The target was a pyridoxamine 5'-phosphate oxidase family protein from Actinomycetota.

Target sequence: MLDPQIRDLAQAKNFAALTVIPASGHPMTHVMWVDADDEHILINTDIDRAKAKAMDADPRVTVAIWDAENPYRYAEVRGRVVSSVAGQEAADHINKLAGKYVGGPYTFGPTDSRVLYRIEPIRQRMM

Starting nanobody (VHH), numbered sequentially along the chain: QVQLVETGGGLVQPGGSLRLSCTASGFTDSDPKENWVRQAPGKGLEWLSGISVTTGRTYYADSVKGRFTISRDNAKNTLYLQMNSLQPDDTAVYFCARDDASSPMGILVYWGQGTQVTVSS

Co-folded model of the target and the binder:
Amino acid sequence: MLDPQIRDLAQAKNFAALTVIPASGHPMTHVMWVDADDEHILINTDIDRAKAKAMDADPRVTVAIWDAENPYRYAEVRGRVVSSVAGQEAADHINKLAGKYVGGPYTFGPTDSRVLYRIEPIRQRMM
Amino acid sequence: QVQLVETGGGLVQPGGSLRLSCTASGFTDSDPKENWVRQAPGKGLEWLSGISVTTGRTYYADSVKGRFTISRDNAKNTLYLQMNSLQPDDTAVYFCARDDASSPMGILVYWGQGTQVTVSS
Repeated sequence: MLDPQIRDLAQAKNFAALTVIPASGHPMTHVMWVDADDEHILINTDIDRAKAKAMDADPRVTVAIWDAENPYRYAEVRGRVVSSVAGQEAADHINKLAGKYVGGPYTFGPTDSRVLYRIEPIRQRMM
Repeated sequence: QVQLVETGGGLVQPGGSLRLSCTASGFTDSDPKENWVRQAPGKGLEWLSGISVTTGRTYYADSVKGRFTISRDNAKNTLYLQMNSLQPDDTAVYFCARDDASSPMGILVYWGQGTQVTVSS
């Protein structure tokens, strides 16, 4: 179950570092928009991205989220991808994220190529 | 130092065609998407088209599907926009823009200075 303080950190306008394991085995980290529900960290990316291919092949991920107003307040979630969904649900979610981060709908590409990943926390820590 | 440089803008009559180019230099990321965006006078930014440099997959806004074609010459690091059937409403400054493969925000991070396209009799 996701820690409510970490859920709140992910739902606020904060950035996260997402680390995934690509086929090479060398970890890859990207700064991401992030979200959460009561149980999962939520990550939305384009199906054509290397991070999407990595998460489809190896569900092990780590998400670090820091408070934009106080970066000494941060969370680490060691997790696993437990589901991915495309289509209207992923399109709606990237538009929700765009509303949070840029104040309007997602206009940086088509939304029909988005995938929403749900990440189950295995180990989580708030500092 | 990273750089995007647009060329190929100009004056064209309605119904005409124009091809824009954008040369990228200095980028080292492995999974970029490159895009065309325009800004008409007094209007906000409008995303038009994008291409994944890695996969070649192309994307279009509904407003330009069928009239505009994005392509890329990877050997020249040059992005193209072929614009056909131009109308006065296509008058704008056209920018090439590139995300960072690690961009978290879904926004375009790197921008050229833009090239003016004017569609007028």

All structures, and all judgments of whether a mutation strengthened, weakened or preserved binding, were computed rather than measured.

## Trial 1: Ser102

With serine 102 changed to lysine in CDR3, the modelled complex appeared less stable than the reference, initially the starting design. Ser102 had only grazed target His30 and Val31. The variant could not be placed reliably, so poor accommodation of a long, charged side chain was only a possible cause.

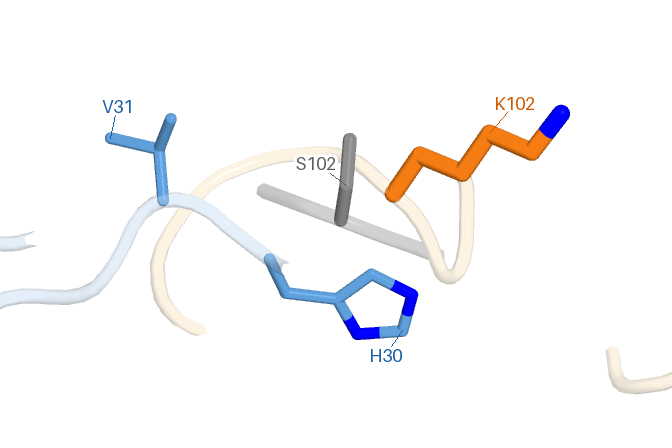
Binder serine 102 (gray) to lysine (orange), with target His30 and Val31 (blue). These views use one predicted model apiece and draw its polar contacts as dashes; the description keeps to bonds found in a majority of the models.

## Trial 2: Lys33

Mutation of lysine 33 to glutamate in CDR1 lowered predicted affinity. Lys33 had formed a salt bridge with target Asp46 and rested against Arg49. No dependable binding geometry emerged, but the charge reversal probably replaced attraction to Asp46 with repulsion.

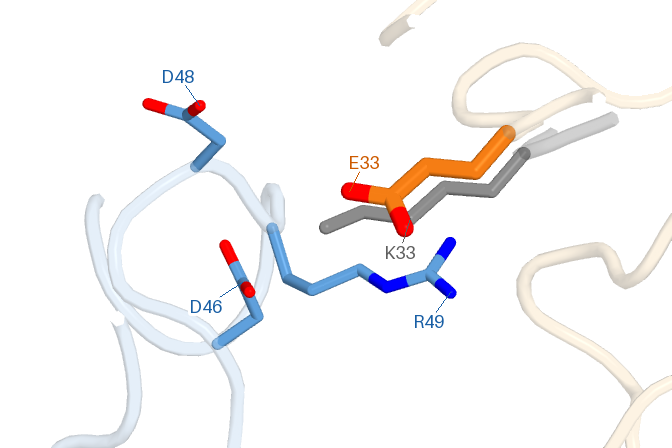
Lysine 33 to glutamate, with target Asp46, Asp48 and Arg49.

## Trial 3: Gly106

Changing glycine 106 to methionine in CDR3 seemed neutral for predicted binding. Glycine had made marginal contact with target Tyr106 and Phe108, whereas methionine lay against target Trp33. This nonpolar contact brought no net advantage, and glycine was kept.

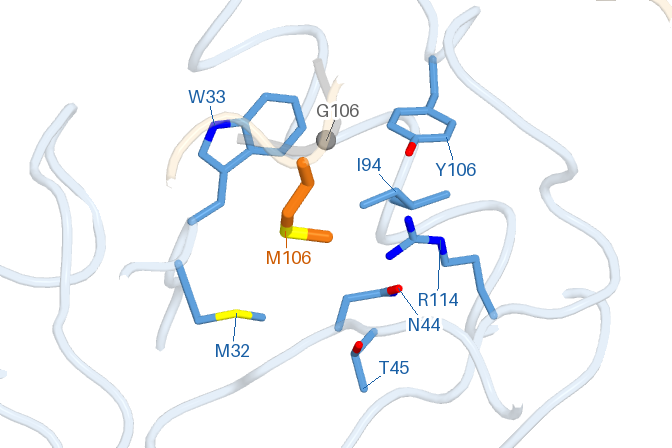
Glycine 106 to methionine, with target residues including Trp33 and Tyr106.

## Trial 4: Asp99

After mutation of aspartate 99 to glutamate in CDR3, computed binding deteriorated. Asp99 had formed a salt bridge with target Arg49, and the variant's placement was uncertain. Because the charge was preserved, the result suggested that the pairing depended on aspartate's shorter reach.

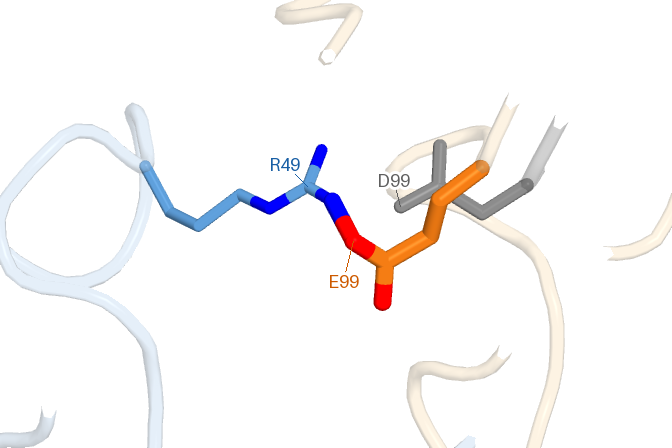
Aspartate 99 to glutamate, with target Arg49.

## Trial 5: Met105

For methionine 105 to phenylalanine in CDR3, the prediction was weaker binding. Met105 had nestled against target Phe15 and Trp33. The new contacts could not be assigned, although a rigid ring may have fitted poorly where a flexible chain had sat.

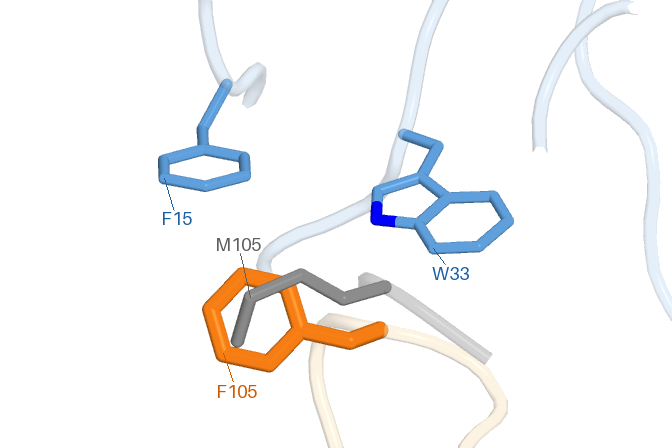
Methionine 105 to phenylalanine, with target Phe15 and Trp33.

## Trial 6: Gly106

With glycine 106 changed to alanine, the modelled complex appeared about as stable as the reference. Where glycine had only brushed target Tyr106 and Phe108, the alanine backbone formed a hydrogen bond to Tyr106. A methyl group seemed tolerated, but the mutation was not retained.

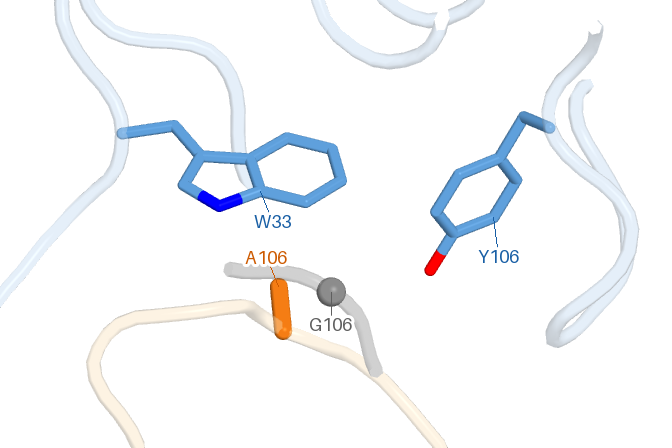
Glycine 106 to alanine, with target Trp33 and Tyr106.

## Trial 7: Gly106

Mutation of glycine 106 to valine reduced predicted affinity. Glycine had little contact to lose, and the variant gave no trustworthy bound structure. Size alone was an unlikely cause, since methionine had been tolerated. Valine's branching next to the backbone may instead have strained the loop.

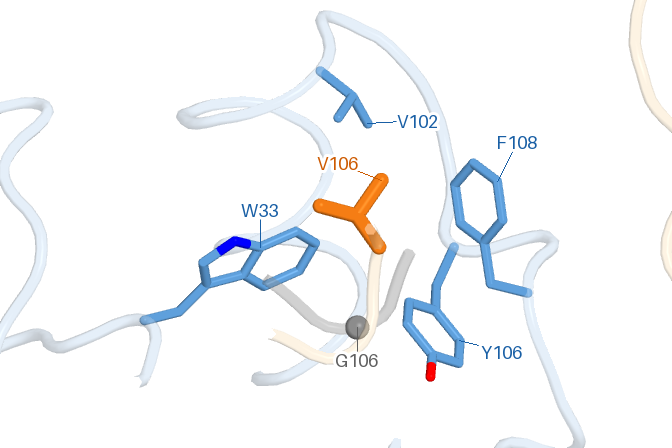
Glycine 106 to valine, with target Trp33, Val102, Tyr106 and Phe108.

## Trial 8: Asp99

Changing aspartate 99 to histidine seemed to hurt modelled binding. The variant's contacts were unresolved, but a largely neutral ring would not be expected to sustain the salt bridge with target Arg49. Together with the glutamate result, this suggested that both charge and size mattered.

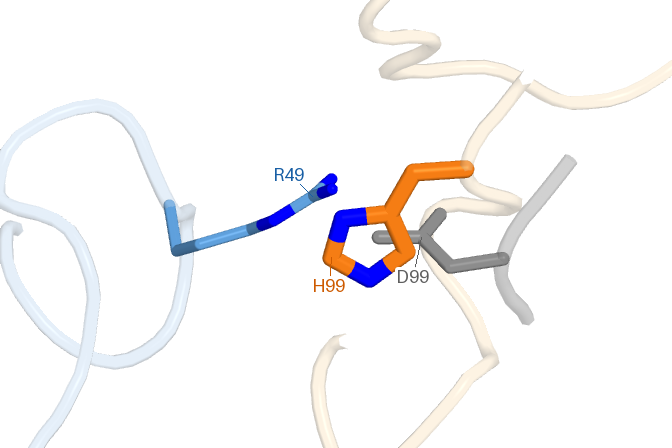
Aspartate 99 to histidine, with target Arg49.

## Trial 9: Pro32

After mutation of proline 32 to alanine in CDR1, computed binding improved greatly. Both residues scarcely reached target Arg49, so direct contact did not explain the result. Elsewhere, binder Asp31 gained packing against target Ala50, and binder Thr55 gained packing and a hydrogen bond with target Asp48, while binder Lys33 lost its packing against Arg49. Removing proline's backbone constraint may have let the neighboring residues settle more favorably. This variant became the reference.

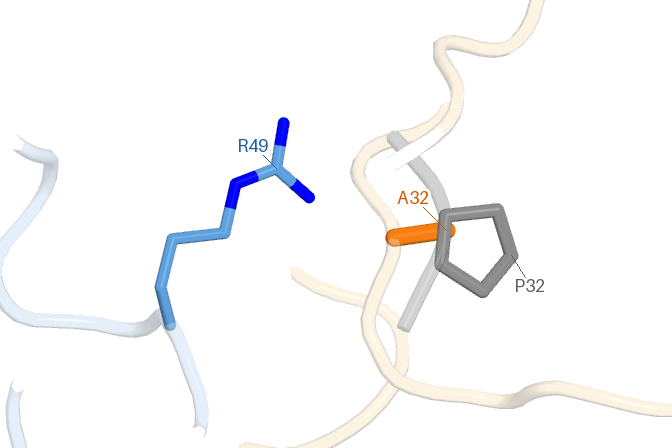
Proline 32 to alanine, with target Arg49.

## Trial 10: Lys33

For lysine 33 to arginine, the prediction was stronger binding. In the reference, Lys33 had formed salt bridges with target Asp46 and Asp48. Arginine kept only the Asp46 bridge but also reached target Pro110, and binder Ile107 gained contact with target Phe108. The broad guanidinium group plausibly added packing surface while preserving the positive charge that glutamate had reversed. The mutation was carried forward.

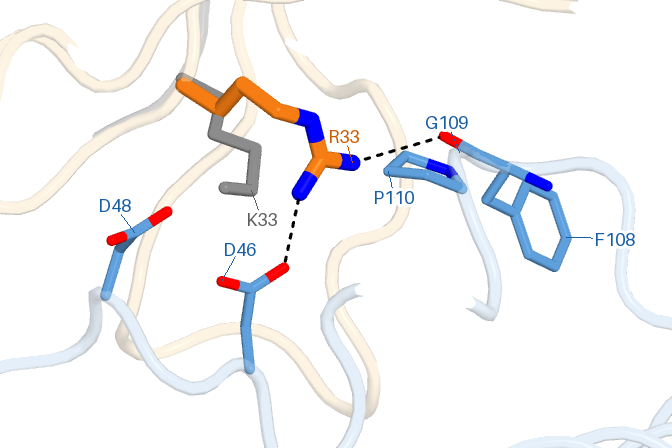
Lysine 33 to arginine, with target residues including Asp46, Asp48 and Pro110.

## Trial 11: Ile107

With isoleucine 107 changed to methionine in CDR3, the modelled complex appeared comparable in stability to the reference. Isoleucine had leaned on target Phe108, whereas methionine made no consistent contact, suggesting that this packing contributed little. Isoleucine was kept.

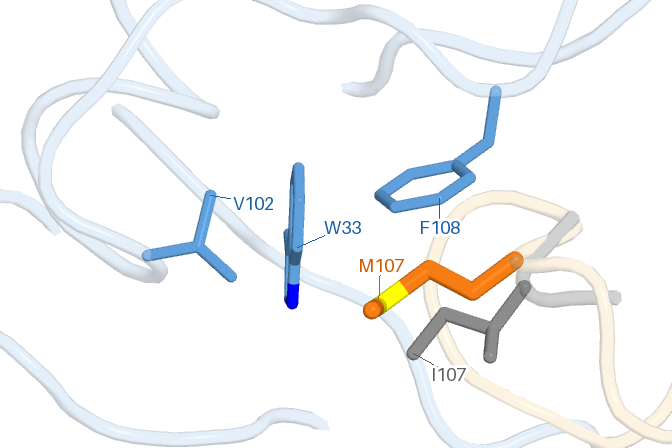
Isoleucine 107 to methionine, with target Trp33, Val102 and Phe108.

## Trial 12: Met105

Mutation of methionine 105 to asparagine raised predicted affinity. Met105 had lain against target Trp33 and Asn44, with its backbone hydrogen-bonded to target Tyr106. Asparagine kept that bond, contacted target Trp33 and Ile94, and added hydrogen bonds to the backbone of Trp33 and Asn44. Binder Ser102 also gained a backbone-to-backbone hydrogen bond with target Val31. The small amide apparently satisfied polar groups that neither methionine nor phenylalanine could. Asn105 joined Ala32 and Arg33 in the reference.

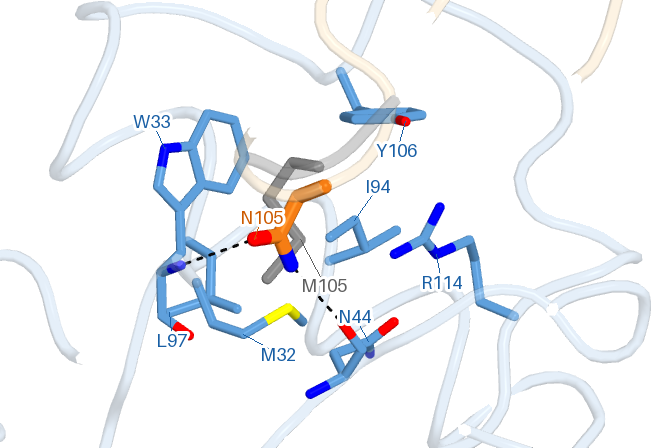
Methionine 105 to asparagine, with target residues including Trp33, Asn44, Ile94 and Tyr106.

## Trial 13: Pro104

Changing proline 104 to leucine in CDR3 seemed to impair modelled binding. Both residues sat against target Phe15, Val31, Met32 and Trp33. However, the hydrogen bond from binder Ser102 to target Val31 disappeared, as did the packing of binder Ala101 and Asn105 against target Arg49 and Ile94, respectively. Proline probably held the loop in shape for those contacts, and it was retained.

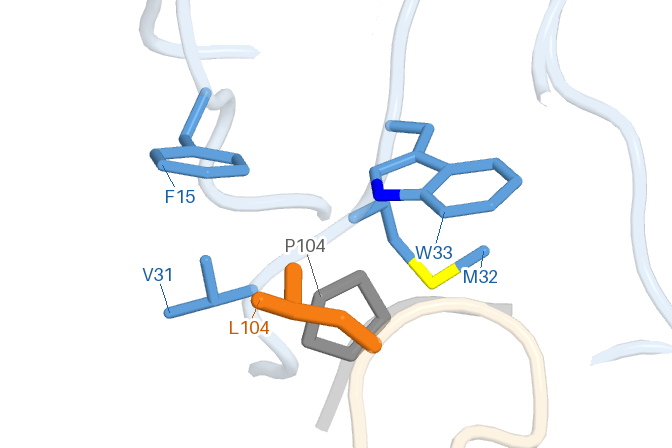
Proline 104 to leucine, with target Phe15, Val31, Met32 and Trp33.

## Trial 14: Ile107

After mutation of isoleucine 107 to methionine, now alongside Asn105, computed binding remained comparable. This time methionine contacted target Phe108, as isoleucine had. The two nonpolar side chains seemed interchangeable, and the reference was unchanged.

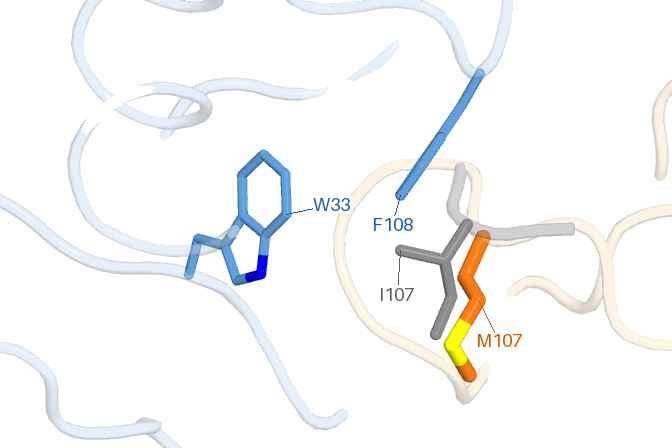
Isoleucine 107 to methionine, with target Trp33 and Phe108.

## Trial 15: Asp31

For aspartate 31 to histidine in CDR1, the prediction was much weaker binding. Asp31 had fitted against target Arg49 and Ala50, hydrogen-bonding to Arg49 through its backbone and to the Ala50 backbone through its side chain. Histidine merely skimmed Arg49. Target Asp48 lost its packing with binder Ser52 and its hydrogen bond with binder Thr55, while binder Arg33 left target Pro110 and approached the like-charged Arg49. New contact between binder Ile107 and target Trp33 did not compensate. The compact carboxylate had probably anchored CDR1 at the start of a target helix. The mutation was not retained.

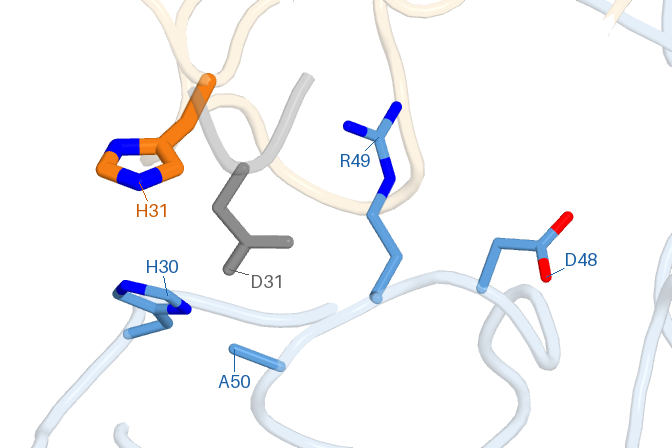
Aspartate 31 to histidine, with target His30, Asp48, Arg49 and Ala50.

## Final design and interface preferences

The highest-ranked variant combined proline 32 to alanine, lysine 33 to arginine and methionine 105 to asparagine. It had a confidently modelled interface and was predicted to bind far better than the starting design.

Final sequence: QVQLVETGGGLVQPGGSLRLSCTASGFTDSDARENWVRQAPGKGLEWLSGISVTTGRTYYADSVKGRFTISRDNAKNTLYLQMNSLQPDDTAVYFCARDDASSPNGILVYWGQGTQVTVSS

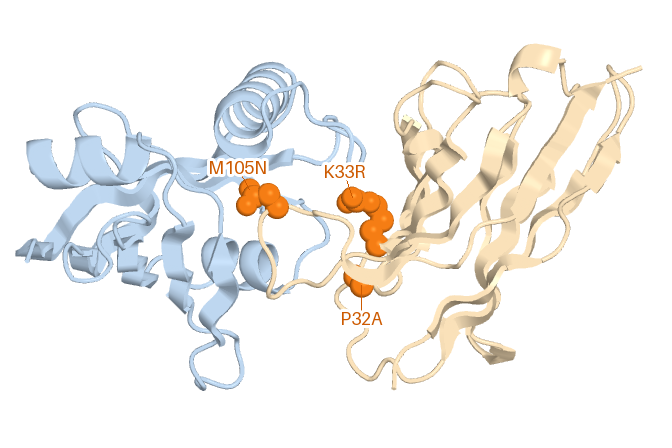
The final complex, with the target pale blue, the binder pale orange and the mutated side chains as orange spheres.

Against target residues 46 to 50, the predictions favored a binder with aspartates at 31 and 99, arginine at 33 and alanine rather than proline at 32. Binder Ser52, Thr55, Arg57 and Tyr59 surrounded target Asp48, and framework Trp47 covered target Phe108 to Pro110, although none of these positions was varied.

In CDR3, the predictions favored proline at 104 and asparagine at 105, whose amide could bond to the target backbone. Position 106 accepted glycine, alanine or methionine, and 107 accepted isoleucine or methionine. The substitutions to avoid, according to the models, were glutamate at 33, glutamate or histidine at 99, lysine at 102, leucine at 104, phenylalanine at 105, valine at 106 and, above all, histidine at 31.